Substitutions in a minibinder against a TACK group retroviral aspartyl protease

The starting design was a helical minibinder of 74 residues that rested its second and fourth helices, and the loops leading into them, against a retroviral aspartyl protease from the TACK group. All structures and binding outcomes here were computed, and none was tested by experiment.

Target sequence: MARRVVGGVGLRTEAKSISVEALFDTGVTKSYLSSRLADELGYVKYREPRKVMLAVENMEGLVIGYITAGVMINGCELPLEHTFGVVEGLRHNVIIGMDIMEPYDIELDVREGKVKFRRFPPTLEIV

Starting binder sequence: NIVDRFKSVEDLRNGADELVELIRDSKNRPSAESLIIIVENAAKSKEGIEILRKIFEKLGWSKMLEYLLREALQ

The two are predicted to dock like this:
């Protein structure tokens, strides 16, 4: 059963940092940004847009480009930058999928409406 | 381009410490997409997988390697 929580996310590019509300959804494999938000941040347009099924939006979406950004969750900047598909007409500003949550053991507490790190903070460990 | 610098098992064998230092440097940190490509190229051989394992153990990122291998080999 997919879990969904609304929470804040920081997005950082070389030119700009913003804070925005995101939908975190364990039923979504790839993370996405709305074209509205991507216009603010600057993104790379695809020559040929791609269709994807967006179950959380109950619609087929059109991925028109991509953006790679630093990601901050719960005040912690993730150790890798992540690439978001830019979707025309996405109702949410940002959808955070398993491509971001799984590598860092990010879990959703639906009961408390919270995004949690199982191993907080996500840090580089020197051995 | 970090993908071009680490496109083969030989690149990783010779440059493993450099890759670790690039990942540790917050200003030159790679994207997850770039790491998936590097892992995909190296994982074509058993030697490449062993080098990757050592790199990610040195970083303390063994779970991240599991994820990257799954994405690279699907």
């Amino acid at each position: 059963m997919a879990r969904r929580v609304v929470g804040g996310v920081g997005l950082r590019t070389e030119a700009k940092s913003i804070s925005v509300e995101a939908l975190f959804d364990t039923g979504v494999t790839k993370s996405y940004l709305s074209s509205r938000l991507a216009d603010e941040l600057g993104y790379v347009k695809y020559r040929e847009p791609r269709k994807v099924m967006l179950a959380v939006e109950n619609m087929e979406g059109l991925v028109i480009g991509y953006i790679t950004a630093g990601v901050m969750i719960n005040g912690c900047e993730l150790p890798l930058e992540h690439t978001f598909g830019v979707v025309e007409g996405l109702r949410h500003n940002v959808i955070i999928g398993m491509d971001i949550m799984e590598p860092y053991d990010i879990e959703l507490d639906v009961r408390e409406g919270k995004v949690k790190f199982r191993r907080f903070p996500p840090t580089l460990e020197i051995v | 381009n970090i993908v071009d610098r680490f496109k083969s098992v030989e690149d990783l064998r010779n440059g493993a410490d450099e890759l670790v230092e690039l990942i540790r440097d917050s200003k030159n940190r790679p994207s997850a997409e770039s790491l998936i490509i590097i892992v995909e190229n190296a994982a074509k051989s058993k030697e490449g997988i062993e080098i990757l394992r050592k790199i990610f153990e040195k970083l303390g990122w063994s779970k991240m390697l599991e994820y990257l291998l799954r994405e690279a080999l699907q």

Binder residues R29, P30, S31 and A32 ran alongside target P79 to E81, and binder L35, W61 and M64 gathered around target L80. Binder E33 formed a salt bridge with target K30. From the fourth helix, Y67 lay against target D99, E102 and P103, and R70 paired with target E102. Each variant was compared with the working design, meaning the best design up to that point. All substitutions were in the binder.

E57->Y, in the third helix, weakened predicted binding. The glutamate had only grazed target V127, and the tyrosine variant could not be placed reliably on the target. So marginal a contact did not explain the loss, and E57 was retained.

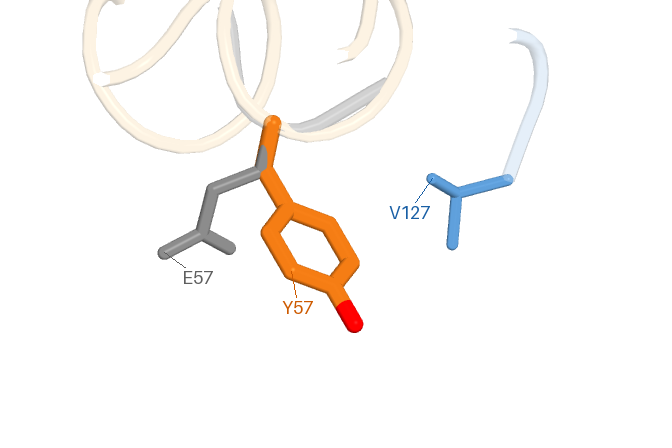
E57->Y overlaid on the earlier pose near target V127, with the old side chain in gray, the new one in orange and the target in blue. Only one of the repeated predictions is pictured each time, with dashes for its possible hydrogen bonds; the text follows the consensus of the predictions, so the two can differ.

A32->Q, in the second helix, made predicted binding much stronger. Alanine had offered only a backbone hydrogen bond to target E81. Glutamine kept it, packed against target L80 and H82, and hydrogen bonded to the backbone of target D99, so the longer side chain probably filled space that a methyl group left empty. Elsewhere, binder R29 gained contact with target E77, while binder R24 left target L124. This variant became the working design.

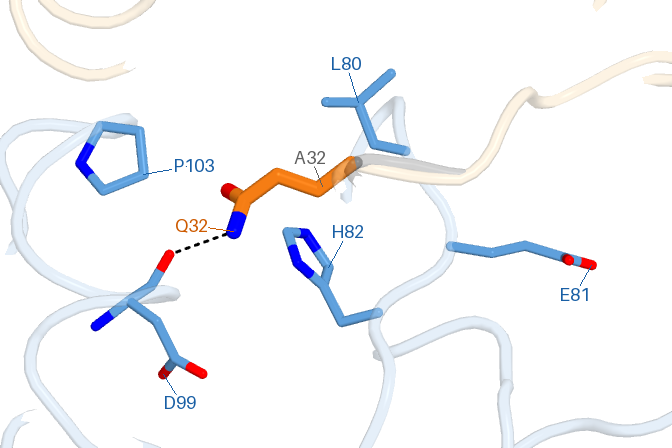
A32->Q with target L80, E81, H82, D99 and P103.

With R29->M + R70->Y, predicted binding was much weaker. In its loop, binder R29 had lain against target E77 and P79 and hydrogen bonded to the backbone of L78 and P79, while binder R70 had paired with target E102. Methionine cannot donate side-chain hydrogen bonds and tyrosine has no positive charge, so either change could have mattered. No dependable binding geometry emerged.

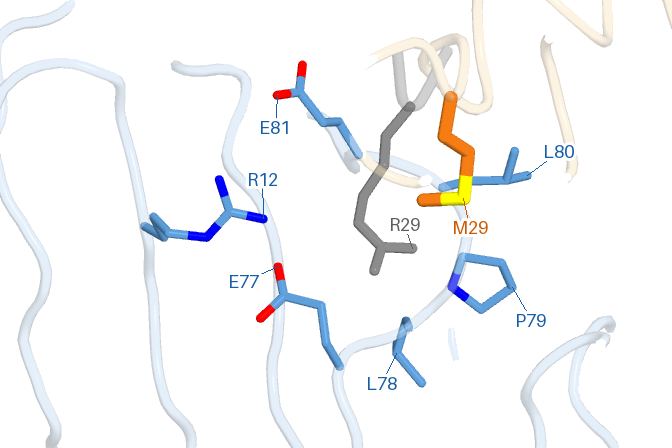
R29->M overlaid on the earlier pose, with target R12 and E77 to E81.

G60->S + K63->L also weakened predicted binding greatly. The backbone of binder G60, in the loop before the fourth helix, had hydrogen bonded to target R119, and binder K63 had brushed target E102, P103 and D105. The variant's placement was uncertain. Serine may have strained a turn suited to glycine, or leucine may have matched the acidic surface poorly.

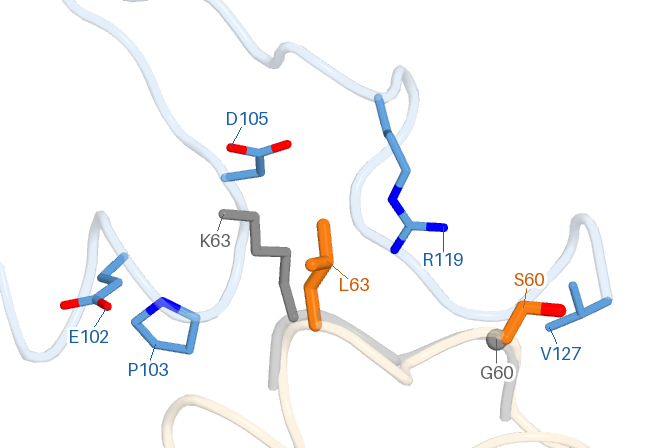
G60->S + K63->L overlaid on the earlier pose, with target E102, P103, D105 and R119.

R29->N alone caused a large fall in predicted binding. The arginine's contacts along target E77 to P79 gave way to a complex that could not be modelled with confidence. Asparagine can donate hydrogen bonds but is much shorter, which suggested that arginine's reach was worth more than any repulsion from nearby target R12.

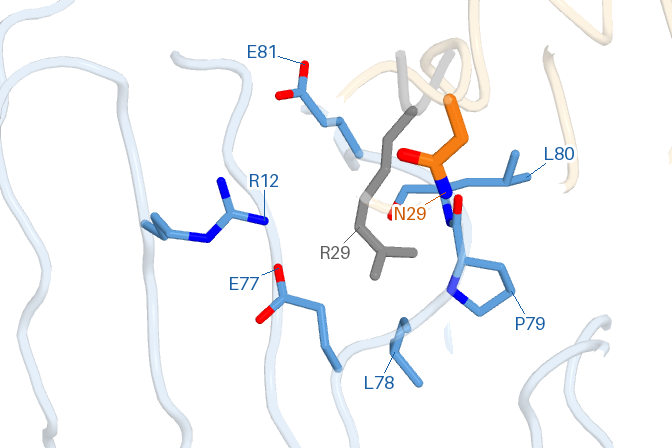
R29->N overlaid on the earlier pose, with target R12 and E77 to E81.

P30->H + E33->D strengthened predicted binding. In the loop, histidine kept the backbone hydrogen bond to target E81 but gave up proline's packing against target L80. In the second helix, aspartate hydrogen bonded to target T83, where glutamate had simply rested. Binder G60 lost its bond to target R119. The shorter acid may have met the threonine better, although neither substitution was isolated. Both were carried forward.

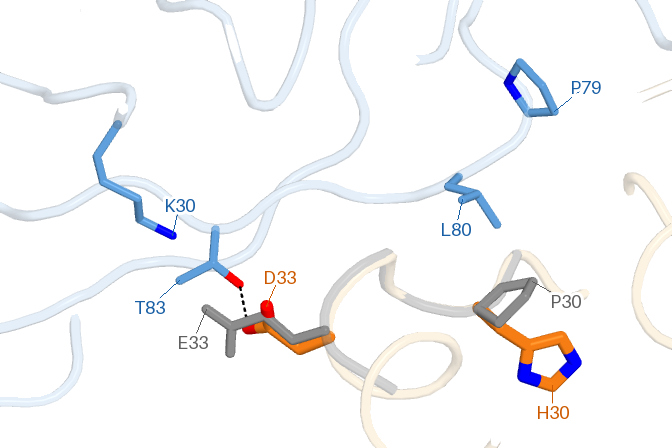
P30->H + E33->D with target K30, P79, L80 and T83.

Q32->A + L59->A left predicted binding much weaker. Binder A32 still touched target L80 and bonded to the E81 backbone, but no longer reached H82 or D99. In the third helix, A59 lacked leucine's backbone hydrogen bond to target E125, and binder R29 also lost its bond to target P79. Given the earlier gain from glutamine, its removal probably accounted for much of the decline.

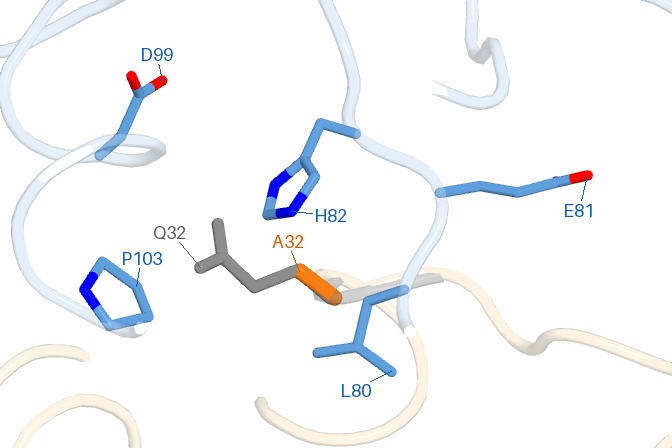
Q32->A with target L80, E81, H82, D99 and P103.

Q32->L made no appreciable difference to predicted binding. Leucine preserved the contacts with target L80, E81 and H82, and exchanged the hydrogen bond to D99 for packing against P103. Binder Y67 also lost contact with target D99. Nonpolar packing could apparently stand in for the polar bond at this site. The working design kept glutamine.

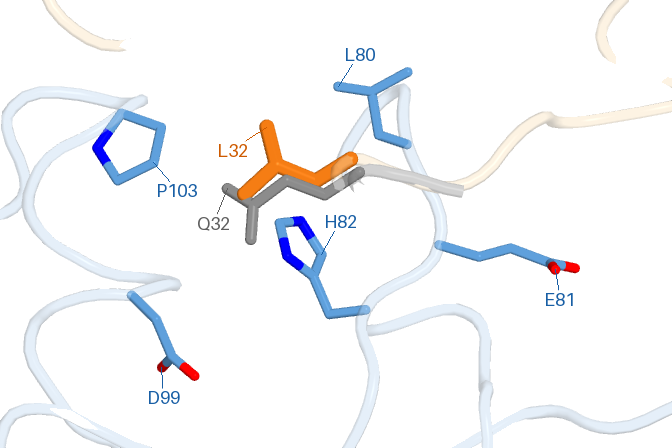
Q32->L with target L80, E81, H82, D99 and P103.

After H30->P + W61->L, predicted binding was about the same. Proline again packed against target L80. Tryptophan, in the loop before the fourth helix, had covered target P79, L80 and L124, whereas leucine only skimmed P79, F120 and P122. Binder M64 gained a backbone hydrogen bond to target P103, and binder R29 lost its bond to target P79. Gains and losses may have balanced, and the pair was not adopted.

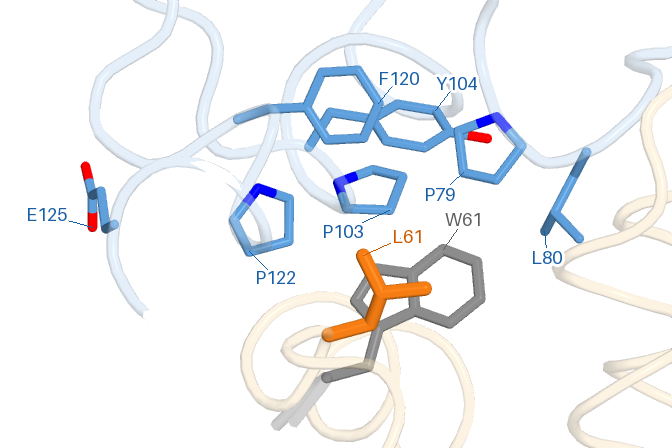
W61->L with target residues including P79, L80, F120 and P122.

R29->P sharply weakened predicted binding. The contacts with target E77, L78 and P79 disappeared, leaving proline with only a glancing approach to target F120. Proline has neither a long side chain nor a hydrogen bond donor, and its ring may also have distorted the loop.

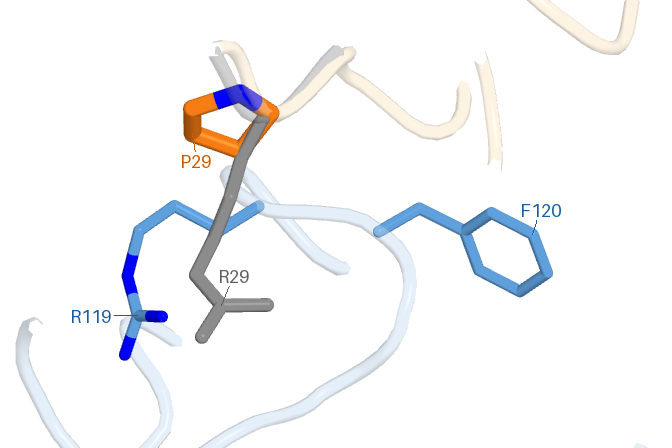
R29->P with the old binder overlaid on the new pose, near target R119 and F120.

S31->N + R70->K gave much weaker predicted binding. Binder S31, just before the second helix, had lightly touched target T68 and E81, and binder R70 had formed the salt bridge to target E102. The variant had no reliable placement. Since lysine preserves the charge and serine made little contact, the old contacts did not readily explain so large a loss.

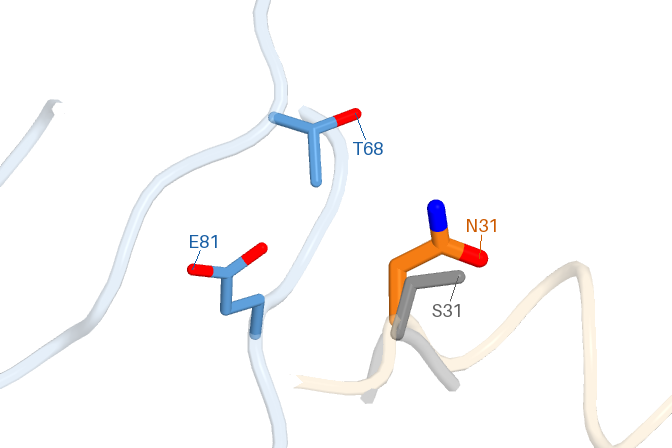
S31->N overlaid on the earlier pose, with target T68 and E81.

With S26->K + W61->M, both in loops, predicted binding became stronger. Lysine just reached target I126, where serine had made no lasting contact. Methionine held on to target P79 and L80 but not L124. Binder K63 settled against target E102 and P103, while binder R29 lost its bond to target P79 and binder Q32 its packing against target L80. A slimmer, flexible side chain at position 61 may have let the fourth helix sit better, but the lysine could also have contributed. Both substitutions entered the working design.

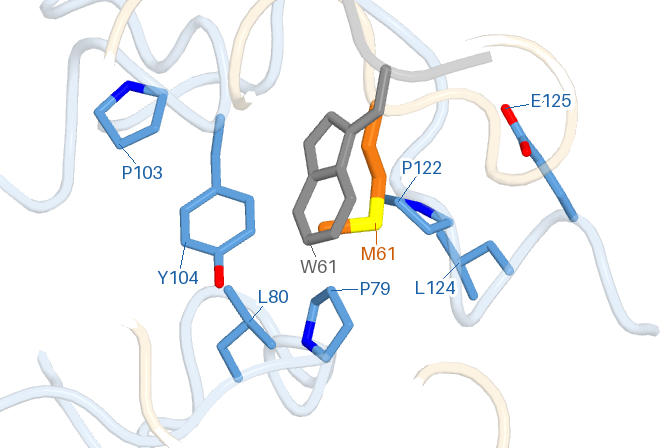
W61->M with target residues including P79, L80, P103 and L124.

Q32->N weakened predicted binding. Asparagine packed against target L80 and H82 and kept the backbone bond to E81, but, being one methylene shorter, lost the hydrogen bond to D99. Unlike leucine, it gained no contact with target P103 in return, which may explain their different outcomes. Binder R29 also lost its hold on target E77 and L78.

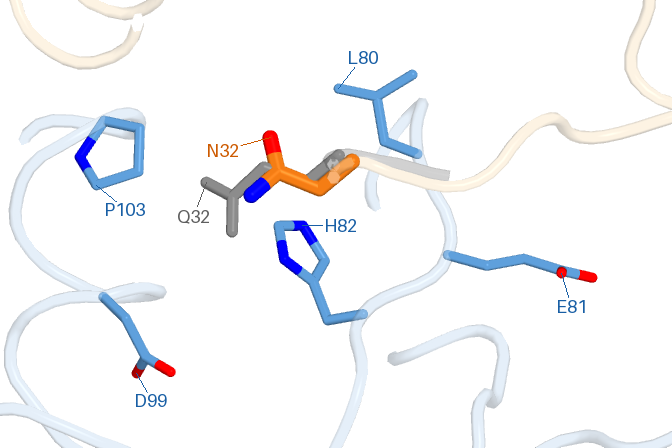
Q32->N with target L80, E81, H82, D99 and P103.

D33->A left predicted binding essentially unchanged. The hydrogen bond to target T83 vanished and alanine made no stable contact, while binder M61 picked up target T123. That bond therefore seemed dispensable, and the earlier gain from P30->H + E33->D may have owed more to the histidine or to removing glutamate. Aspartate stayed in the working design.

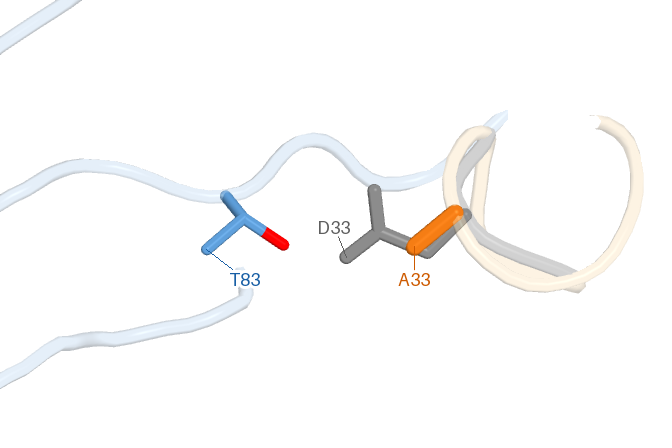
D33->A with target T83.

R29->N, now made in the updated working design, again gave much weaker predicted binding. Asparagine rested against target E81 and reproduced neither arginine's packing against E77 and P79 nor its hydrogen bond to the L78 backbone. The intervening substitutions had evidently not relieved the dependence on arginine.

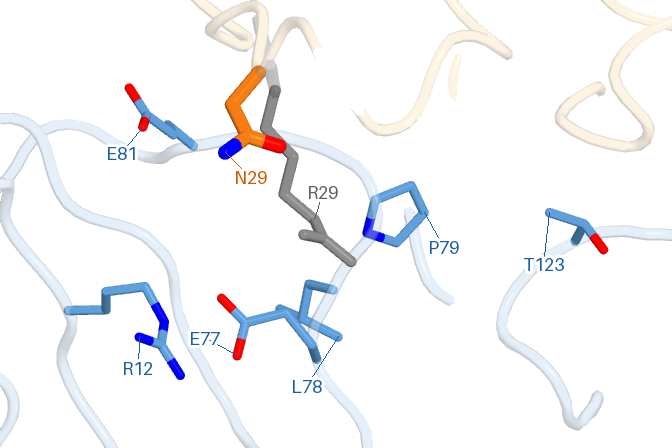
R29->N with target R12, E77, L78, P79, E81 and T123.

For Q32->N + R70->K, predicted binding was weaker. As with Q32->N alone, the bond to target D99 was lost, and binder R29 let go of target E77 and L78. Lysine maintained the salt bridge to target E102, so the asparagine seemed sufficient to explain the result. This also cast suspicion on S31->N in the earlier pair containing R70->K, though it was never tested alone.

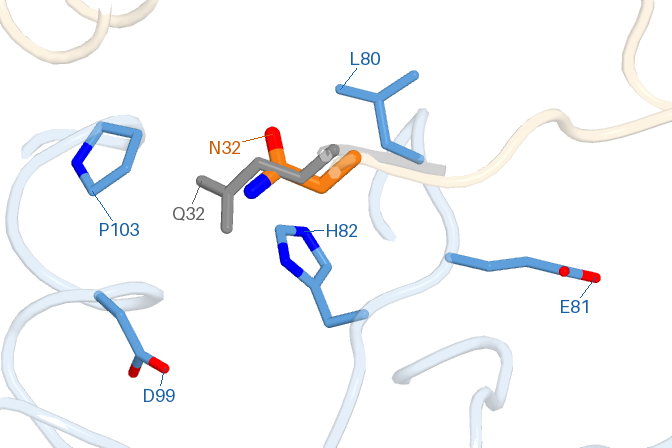
Q32->N with target L80, E81, H82, D99 and P103.

R29->V + L59->R weakened predicted binding by a wide margin, and the binder adopted a different pose. Valine made none of arginine's contacts with target E77 to P79 and only brushed target R118 and R119. Binder position 59 had no persistent contact before or after. Loss of R29 was the likelier cause, in line with its other replacements, but an effect of R59 could not be excluded.

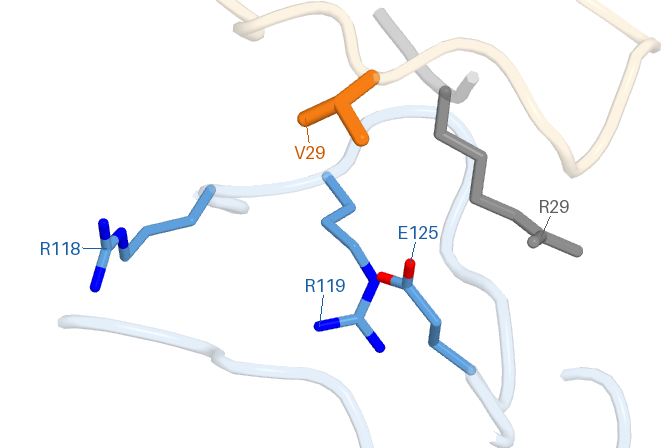
R29->V with the old binder overlaid on the new pose, near target R118, R119 and E125.

The best design overall carried S26->K + P30->H + A32->Q + E33->D + W61->M. Its predicted binding was much stronger than that of the starting design, and its interface was modelled with confidence.

Final binder sequence: NIVDRFKSVEDLRNGADELVELIRDKKNRHSQDSLIIIVENAAKSKEGIEILRKIFEKLGMSKMLEYLLREALQ

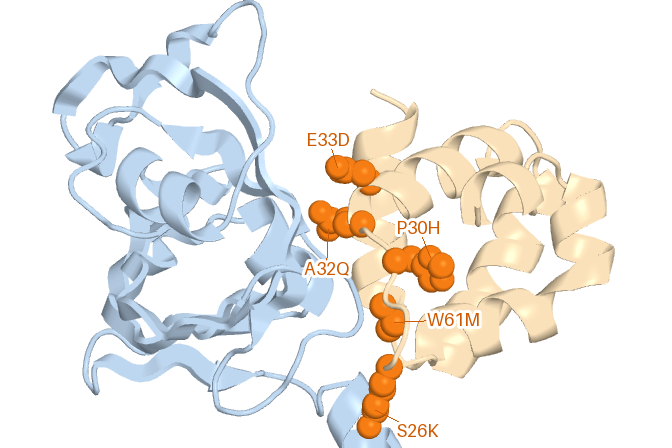
The final complex, with the target in pale blue, the binder in pale orange and the side chains that differ from the start as orange spheres.

Taken together, the predictions favored a binder that engaged both target E77 to T83 and target D99 to Y104. Along the first stretch, they favored arginine at binder position 29, backbone hydrogen bonds from positions 30 and 32 to target E81, and nonpolar side chains at positions 35, 61 and 64 around target L80. Position 61 did not need an aromatic ring, and position 33 tolerated alanine. Binder position 32 did best with a side chain that linked the two stretches, either glutamine reaching target D99 or leucine reaching target P103. Along the second stretch, binder K63, M64 and Y67 supplied packing and a positive residue at position 70 paired with target E102, while neighboring binder E71 paired with target K30. Binder L35, M64, Y67 and E71 were never varied, so their roles rested on modelled contacts alone. The predictions argued most clearly against replacing binder R29, placing alanine or asparagine at position 32, or placing tyrosine at position 57, and the paired substitutions suggested caution at binder S31, G60 and K63.